User: The target is a metal-binding protein from Methanobrevibacter: MCDKIALVSCSGLSPLGLVVRAASVELALENENIVAACITEYSAQPNNCSPILDDAKIVTITGCTDDCASVILNDKDVNAIKNISADAIVKAYDLNPLDAVRLDDDGEKAVEILKKYILKELENI

The starting nanobody, numbered sequentially like the target, is: DVQLVESGGGLVQPGGSLRLSCAASESIDDDYEMAWYRQGPGEQRELVAVILEDGSIRYADSVKGRFTISRDNAKNMVYLLMSNLRPEDTAVYYCNRLGLSPWGQGTQVTVSS

Modelled complex:
Amino acid sequence: MCDKIALVSCSGLSPLGLVVRAASVELALENENIVAACITEYSAQPNNCSPILDDAKIVTITGCTDDCASVILNDKDVNAIKNISADAIVKAYDLNPLDAVRLDDDGEKAVEILKKYILKELENI
Amino acid sequence: DVQLVESGGGLVQPGGSLRLSCAASESIDDDYEMAWYRQGPGEQRELVAVILEDGSIRYADSVKGRFTISRDNAKNMVYLLMSNLRPEDTAVYYCNRLGLSPWGQGTQVTVSS
């Protein structure tokens, strides 16, 4: 039985949104059991029409204080098993990404810290 | 799945002390960042204290010098010792792994004359 994990992100056009997208895509590329999805892609599909997402454990990653991913998933009766605030993590490590187009120095550090954090949380699943 | 339950809140006078407790349902070790947050009426939840993965500790400026976070891995407990409490410390206090939701019920701390 294949236990896929879907990292479902609510990412805007902000520097933190770039960090979240980069970390999610990198983890999916590095791990066969991880898929990365944007919340808008998930919300656009009819109820559970993607077999990969239907079989996956859902972990949400938010790049802002608004929890839009959880709201959208709740509207579809889908529960994430974990919800991760990238903002809380980046702030705790005193990082301040400033560039929304490409990763700056703090952005690259934030991606590495966020990837490590996500992998630790996935080990608890 | 680790569940975390906060306790130890109550009513206390300014200048008083309280120790909040966070009981984990499973083993928590030094590899996990553990945090205390608080949320006052009509306010956003704010980080109060955190133990980072490398064991370093950070505090919000508003509580530095007055609050102490600690953990006891043998008992699966995280603590927040609050001293010299002020009315602005009134809030619901939450314990969780850093950045993780959903949040528990929290424990109410009220500092009032």

Every structure here is a model, so each effect on binding is a prediction, not a measurement.

What happens with E33D, L52Y and L98K together?

Expert: Predicted affinity falls sharply. In the starting binder, Glu33 hydrogen-bonds to the target's Tyr93 and forms a salt bridge with its Lys120, while Leu52 and Leu98 cover the target's helical patch of Ile89, Ala92 and Tyr93. The variant has no reliable pose. A shorter acid, a bulkier ring or a charge on that nonpolar patch could each be responsible.

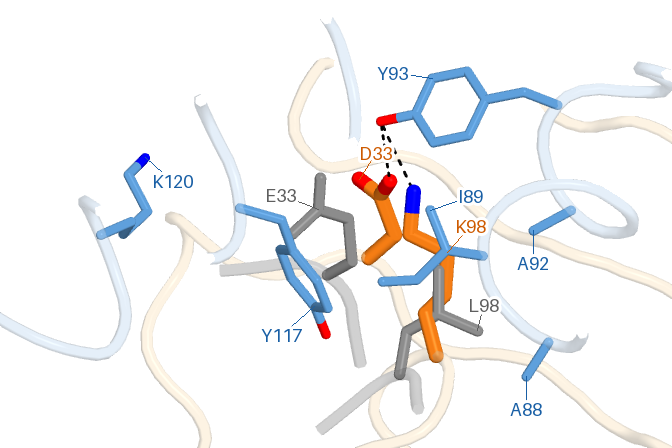
L98K and E33D near the target's Ala92, Tyr93 and Lys120, with old side chains gray, new ones orange and target residues blue. Each close-up shows one of several predicted models, with close polar atoms joined by dashes; the text goes by what most predictions agree on, which may be fewer bonds.

User: How about Y32T, L52N and E53Q?

Expert: This variant is predicted to bind worse. The edits remove the side chains that hydrogen-bond to the target's Asn124, rest against its Ala92 and Tyr93, and pair with its Lys120. Small or neutral polar groups may be poor substitutes, though the model cannot place them with confidence.

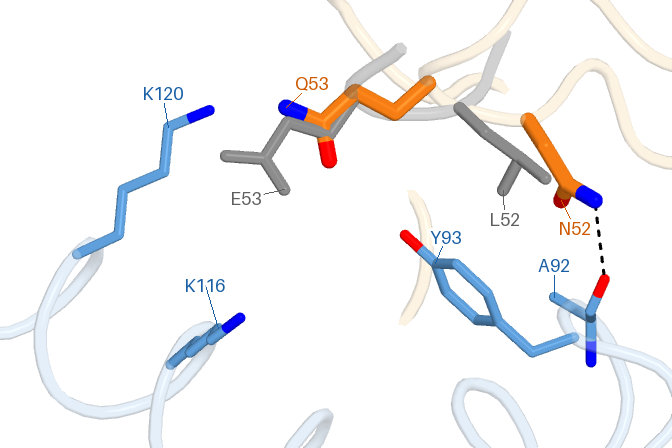
L52N and E53Q beside the target's Ala92, Tyr93 and Lys120.

User: What does L100Y do alone?

Expert: It is expected to reduce affinity greatly. The binder's Leu100 lies against the target's Lys82, between CDR3 residues that hydrogen-bond to the backbone of a target strand. With tyrosine, no dependable pose emerges, perhaps because the rigid ring disturbs that pairing.

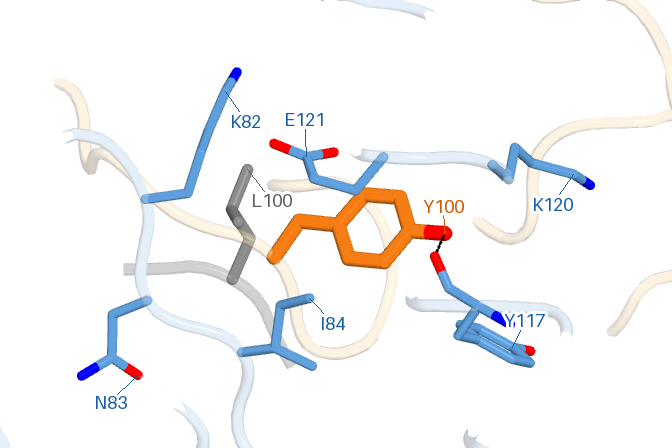
L100Y with the target's Lys82, Asn83 and Glu121.

User: And S101A?

Expert: Predicted affinity is about the same, so the starting design stays. The binder's Ala101 keeps the backbone hydrogen bond to the target's Asn83 and gives up the one from the serine hydroxyl, which therefore seems dispensable. Elsewhere, the binder's Leu47 meets the target's Ala92, and its Glu33 loses the bridge to Lys120.

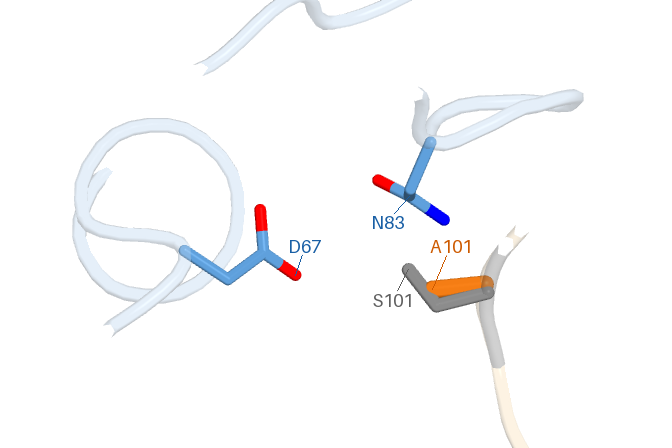
S101A next to the target's Asp67 and Asn83.

User: What about R58E, R97V and S101G?

Expert: The variant is much less likely to bind, by the model. The binder's Arg58 donates a hydrogen bond to the backbone of the target's Ala92, which glutamate cannot do. Valine cannot replace Arg97's salt bridge with the target's Glu121, and glycine may loosen CDR3. With no trustworthy pose, these effects cannot be separated.

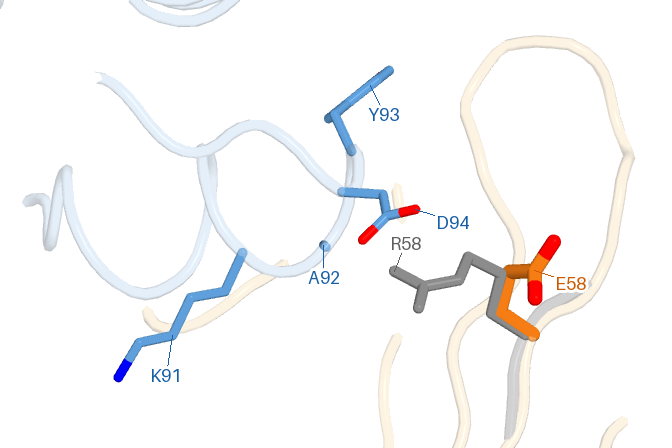
R58E near the target's Ala92, with the variant laid onto the earlier design's pose.

User: What does S101L give?

Expert: It is predicted to bind far better, and becomes the best design so far. The binder's Leu101 keeps the backbone bond to the target's Asn83 and also packs against Asp67, Asn83, Ile84 and Ser85. Since alanine changes little, the benefit probably comes from covering more of this strand. The binder's framework also engages, with Tyr37 reaching the target's Ala88 and Arg45 its Lys91, although the bridge from Glu33 to the target's Lys120 is lost.

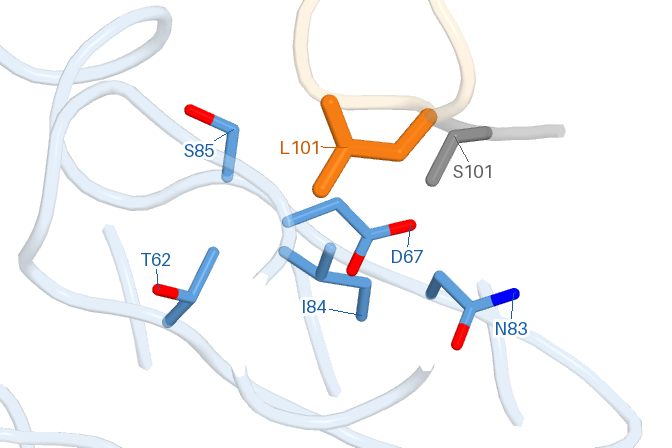
S101L with the target's Asp67, Asn83, Ile84 and Ser85.

User: On that design, what do V50I, L98Q and L101F do?

Expert: Together they are expected to reduce affinity substantially, and the pose becomes uncertain. The binder's Val50 touches the target's Ala92, and its Leu98 covers Ile89 and Ala92. Glutamine may be too polar there, or phenylalanine may fit the strand less well than Leu101.

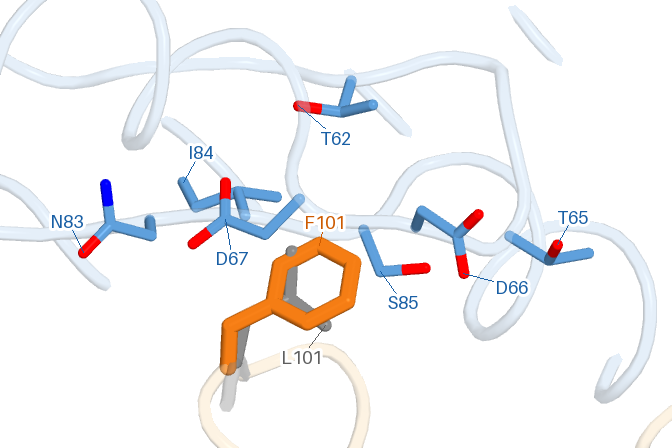
L101F near the target's Asp67, Asn83 and Ser85.

User: How do L52W, E53R and L98F fare?

Expert: Predicted affinity falls a long way. Both binder leucines sit against the target's helix, Leu52 at Tyr93 and Leu98 at Ile89 and Ala92, where large rings might crowd. Arginine also puts a positive charge where Glu53 pairs with the target's Lys120. These remain guesses, as the model finds no convincing arrangement.

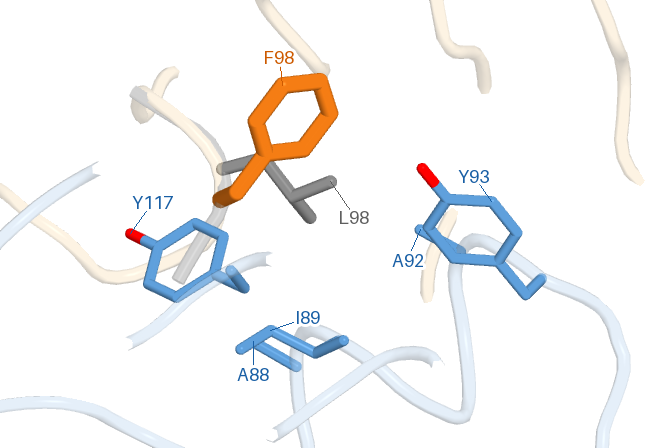
L98F by the target's Ile89 and Ala92, with the variant superimposed on the earlier design's pose.

User: And E53N, G99R and L101V?

Expert: This combination is predicted to bind much worse, with no settled pose. The binder's Gly99 bonds backbone to backbone with the target's Ser85, so close an approach that arginine may not fit. Asparagine also removes the charge facing the target's Lys120, and valine has less reach along the strand than leucine.

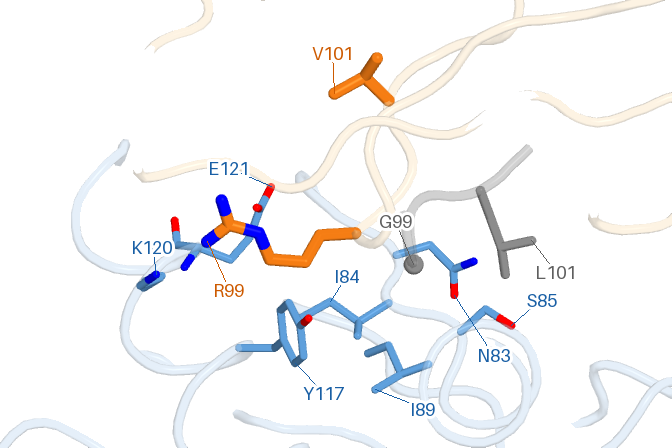
G99R and L101V with the target's Asn83, Ser85 and Tyr117.

User: What comes of Y32L, E53G and L98W?

Expert: Binding becomes far less likely, by the model. The binder's Tyr32 now only grazes the target's Asn124, so likelier causes are losing Glu53's salt bridge or forcing tryptophan against the target's Ile89 and Ala92. The pose is too uncertain to tell.

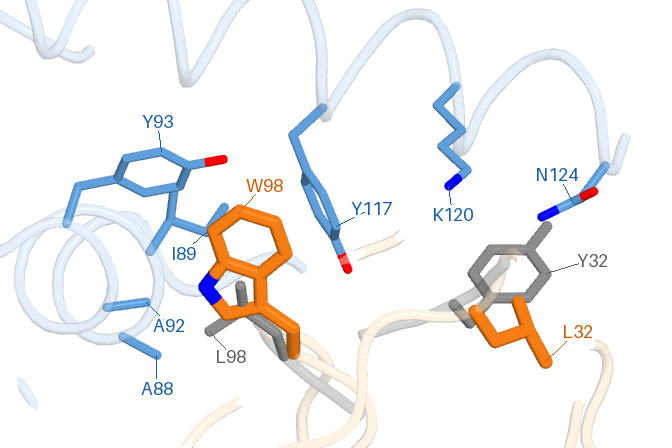
L98W and Y32L near the target's Ile89, Ala92 and Asn124.

User: What about L98D, L100F and L101S?

Expert: They are expected to reduce affinity heavily, and leave no reliable pose. Serine undoes the leucine packing at binder position 101. Aspartate brings a charge to the target's nonpolar Ile89 and Ala92, and phenylalanine adds bulk where the binder's Leu100 lightly touches the target's Ile84, Tyr117 and Glu121. Any of these could contribute.

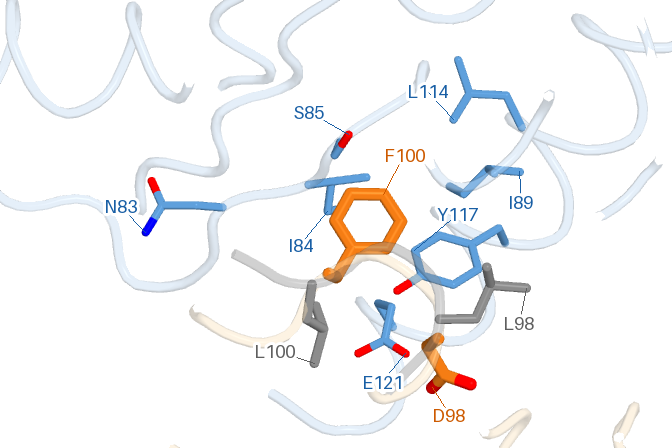
L100F and L98D near the target's Ile89, Tyr117 and Glu121, with the variant laid onto the earlier design's pose.

User: What does V50W do by itself?

Expert: Predicted affinity hardly moves, so the best design so far keeps valine. The binder's Trp50 still packs on the target's Ala92 and adds a hydrogen bond to its backbone. That may be offset by losses: the binder's Tyr37 and Arg45 give up their hydrogen bonds, and its Leu98 leaves the target's Ile89.

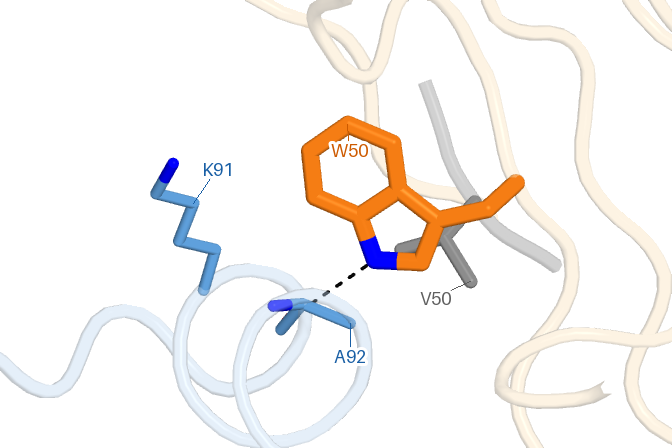
V50W beside the target's Lys91 and Ala92.

User: And V50W combined with Y32D and G99A?

Expert: This variant is predicted to bind better, and all three edits carry forward. The binder's Trp50 again bonds to the target's Ala92. Its Ala99 keeps the backbone pairing with the target's Ser85, packs against Ile89 and Tyr117, and makes a backbone hydrogen bond to Tyr117, suggesting that a methyl group fills a small gap.

The binder's Asp32 and Asp31 both form salt bridges with the target's Lys120, and its Glu53 pairs with Lys116, while its Tyr37 leaves the target's Ala88. No one edit can take the credit.

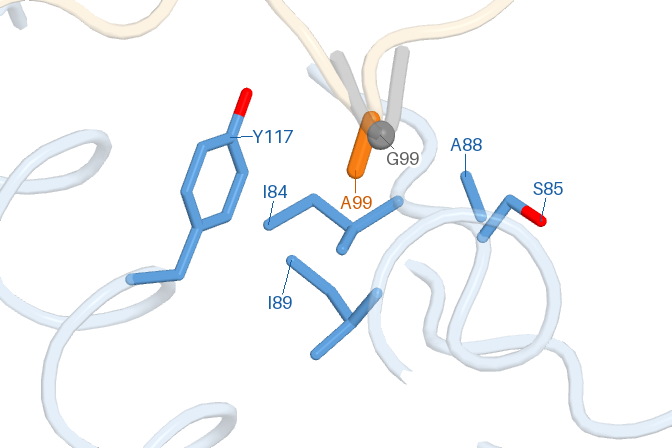
G99A with the target's Ser85, Ile89 and Tyr117.

User: From there, what do D32N, L52Y and A99L do?

Expert: Predicted affinity falls steeply, and the model cannot settle on a pose. Asparagine removes the charge pairing with the target's Lys120, and tyrosine enlarges the residue against its Tyr93. Leucine may also overfill the space that the binder's Ala99 occupies by the target's Ile89 and Tyr117.

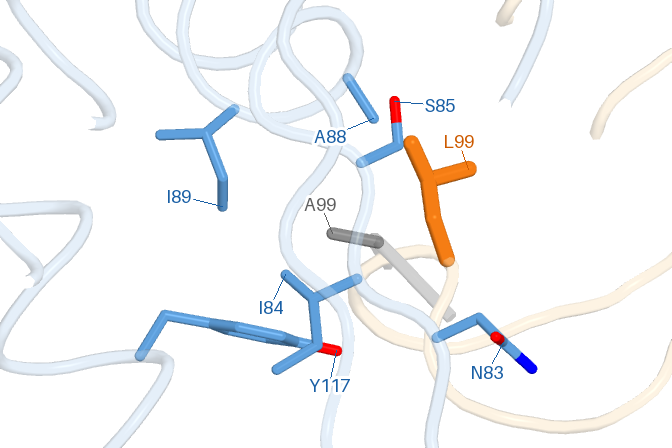
A99L near the target's Ile89 and Tyr117, with the variant placed on the earlier design's pose.

User: What if W50V restores the valine?

Expert: That is expected to reduce affinity, so tryptophan stays. Valine only brushes the target's Ala92 and cannot hydrogen-bond to it through its side chain. The binder's Asp31 and Asp32 also lose their bridges to the target's Lys120. Tryptophan thus helps alongside Asp32 and Ala99 despite being neutral earlier, possibly by holding the binder in a position that suits them.

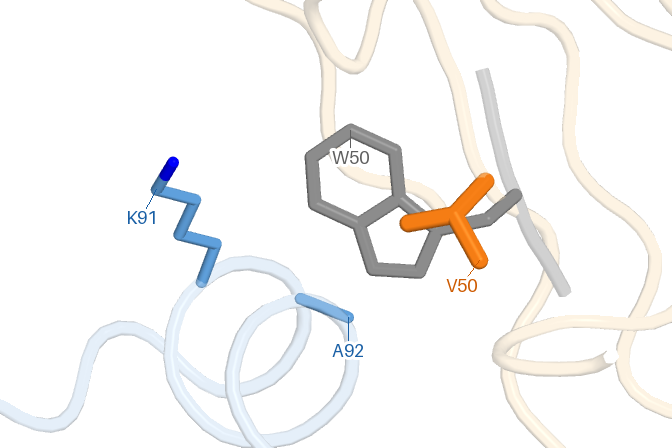
W50V beside the target's Lys91 and Ala92.

User: How does R97L fare?

Expert: It is predicted to bind far worse. The binder's Arg97 both lies against the target's Glu121 and forms a salt bridge with it. Leucine offers no charge and yields no credible pose. Because this is a lone edit, it points to that charge pair as an anchor.

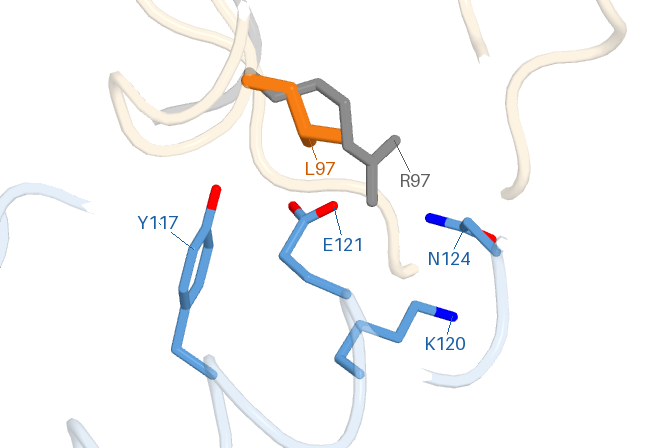
R97L with the target's Tyr117, Lys120 and Glu121.

User: What about E53D, I57T and P102S?

Expert: Predicted affinity rises, making this the best design so far. The shorter Asp53 trades the bridge to the target's Lys116 for packing and hydrogen bonds with its Tyr93, and the binder's Leu52 regains the target's Ala92. Neither Thr57 nor Ser102 of the binder touches the target steadily. Aspartate offers the most visible explanation, but the other edits could act through the binder's shape.

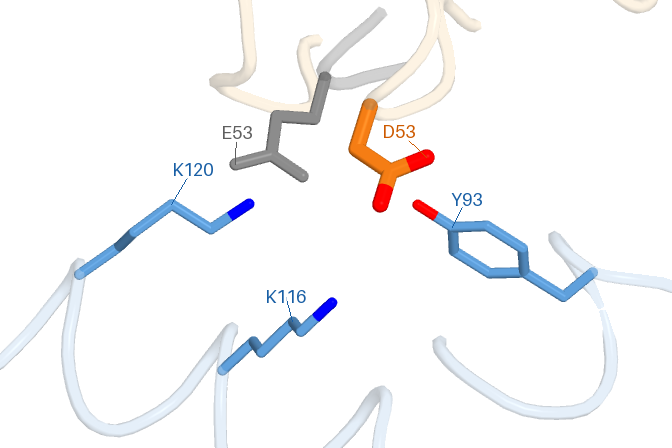
E53D with the target's Tyr93, Lys116 and Lys120.

User: And L98V?

Expert: Affinity is expected to stay about level, and leucine is retained. The binder's Leu98 rests on the target's Ala92, whereas valine rests on its Tyr117. One nonpolar contact replaces another, suggesting that either modest aliphatic side chain suits this spot.

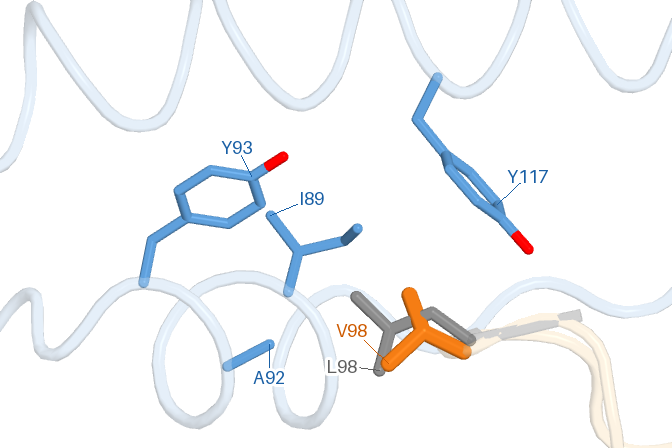
L98V near the target's Ala92 and Tyr117.

User: What do E26Q, L98K and L101Y give?

Expert: The variant is much less likely to bind, by the model, and its pose is unresolved. The binder's Glu26 has no steady target contact, so suspicion falls on the others. Lysine brings charge to the target's Ala92, and tyrosine may be too bulky where Leu101 meets the target's Asn83 and Ser85.

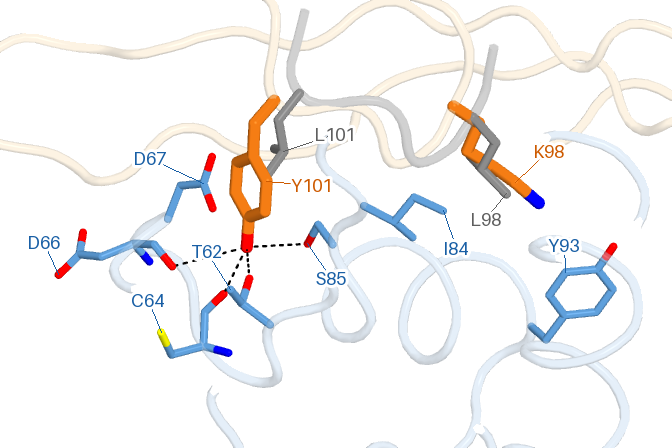
L101Y and L98K near the target's Asp67, Ser85 and Tyr93.

User: Which design is best overall, and what does this target want?

Expert: The best carries Y32D, V50W, E53D, I57T, G99A, S101L and P102S. It has a confidently modeled interface and is predicted to bind far better than the start. Its sequence is: DVQLVESGGGLVQPGGSLRLSCAASESIDDDDEMAWYRQGPGEQRELVAWILDDGSTRYADSVKGRFTISRDNAKNMVYLLMSNLRPEDTAVYYCNRLALLSWGQGTQVTVSS

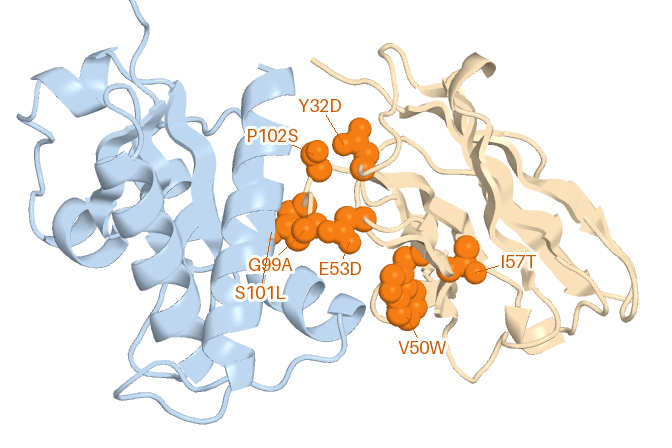
The whole final complex, with the target pale blue, the binder pale orange and side chains that differ from the start as orange spheres.

The predictions favor a CDR3 that pairs with the target's strand, binder residue 99 with Ser85 and residue 101 with Asn83. They favor leucine at 101 to cover that strand, leucine at 100, a small residue at 99 against the target's Ile89 and Tyr117, and leucine or valine at 98. The binder's Arg97 supplies the positive partner for the target's Glu121.

Around the target's Ala92 and Tyr93, they favor nonpolar packing edged with hydrogen bonds, from the binder's Trp50, Leu52 and Asp53, with tryptophan's value depending on the accompanying edits. An acidic CDR1 suits the target's Lys120, with the binder's Glu33 providing the salt bridge in the final model.

The clearest things to avoid are leucine in place of the binder's Arg97 and tyrosine at 100. Charged, polar or aromatic residues at 98, long side chains at 99, rings at 52 or 101, and loss of the acid at 53 also look unfavorable in the predictions, though those appear only alongside other edits.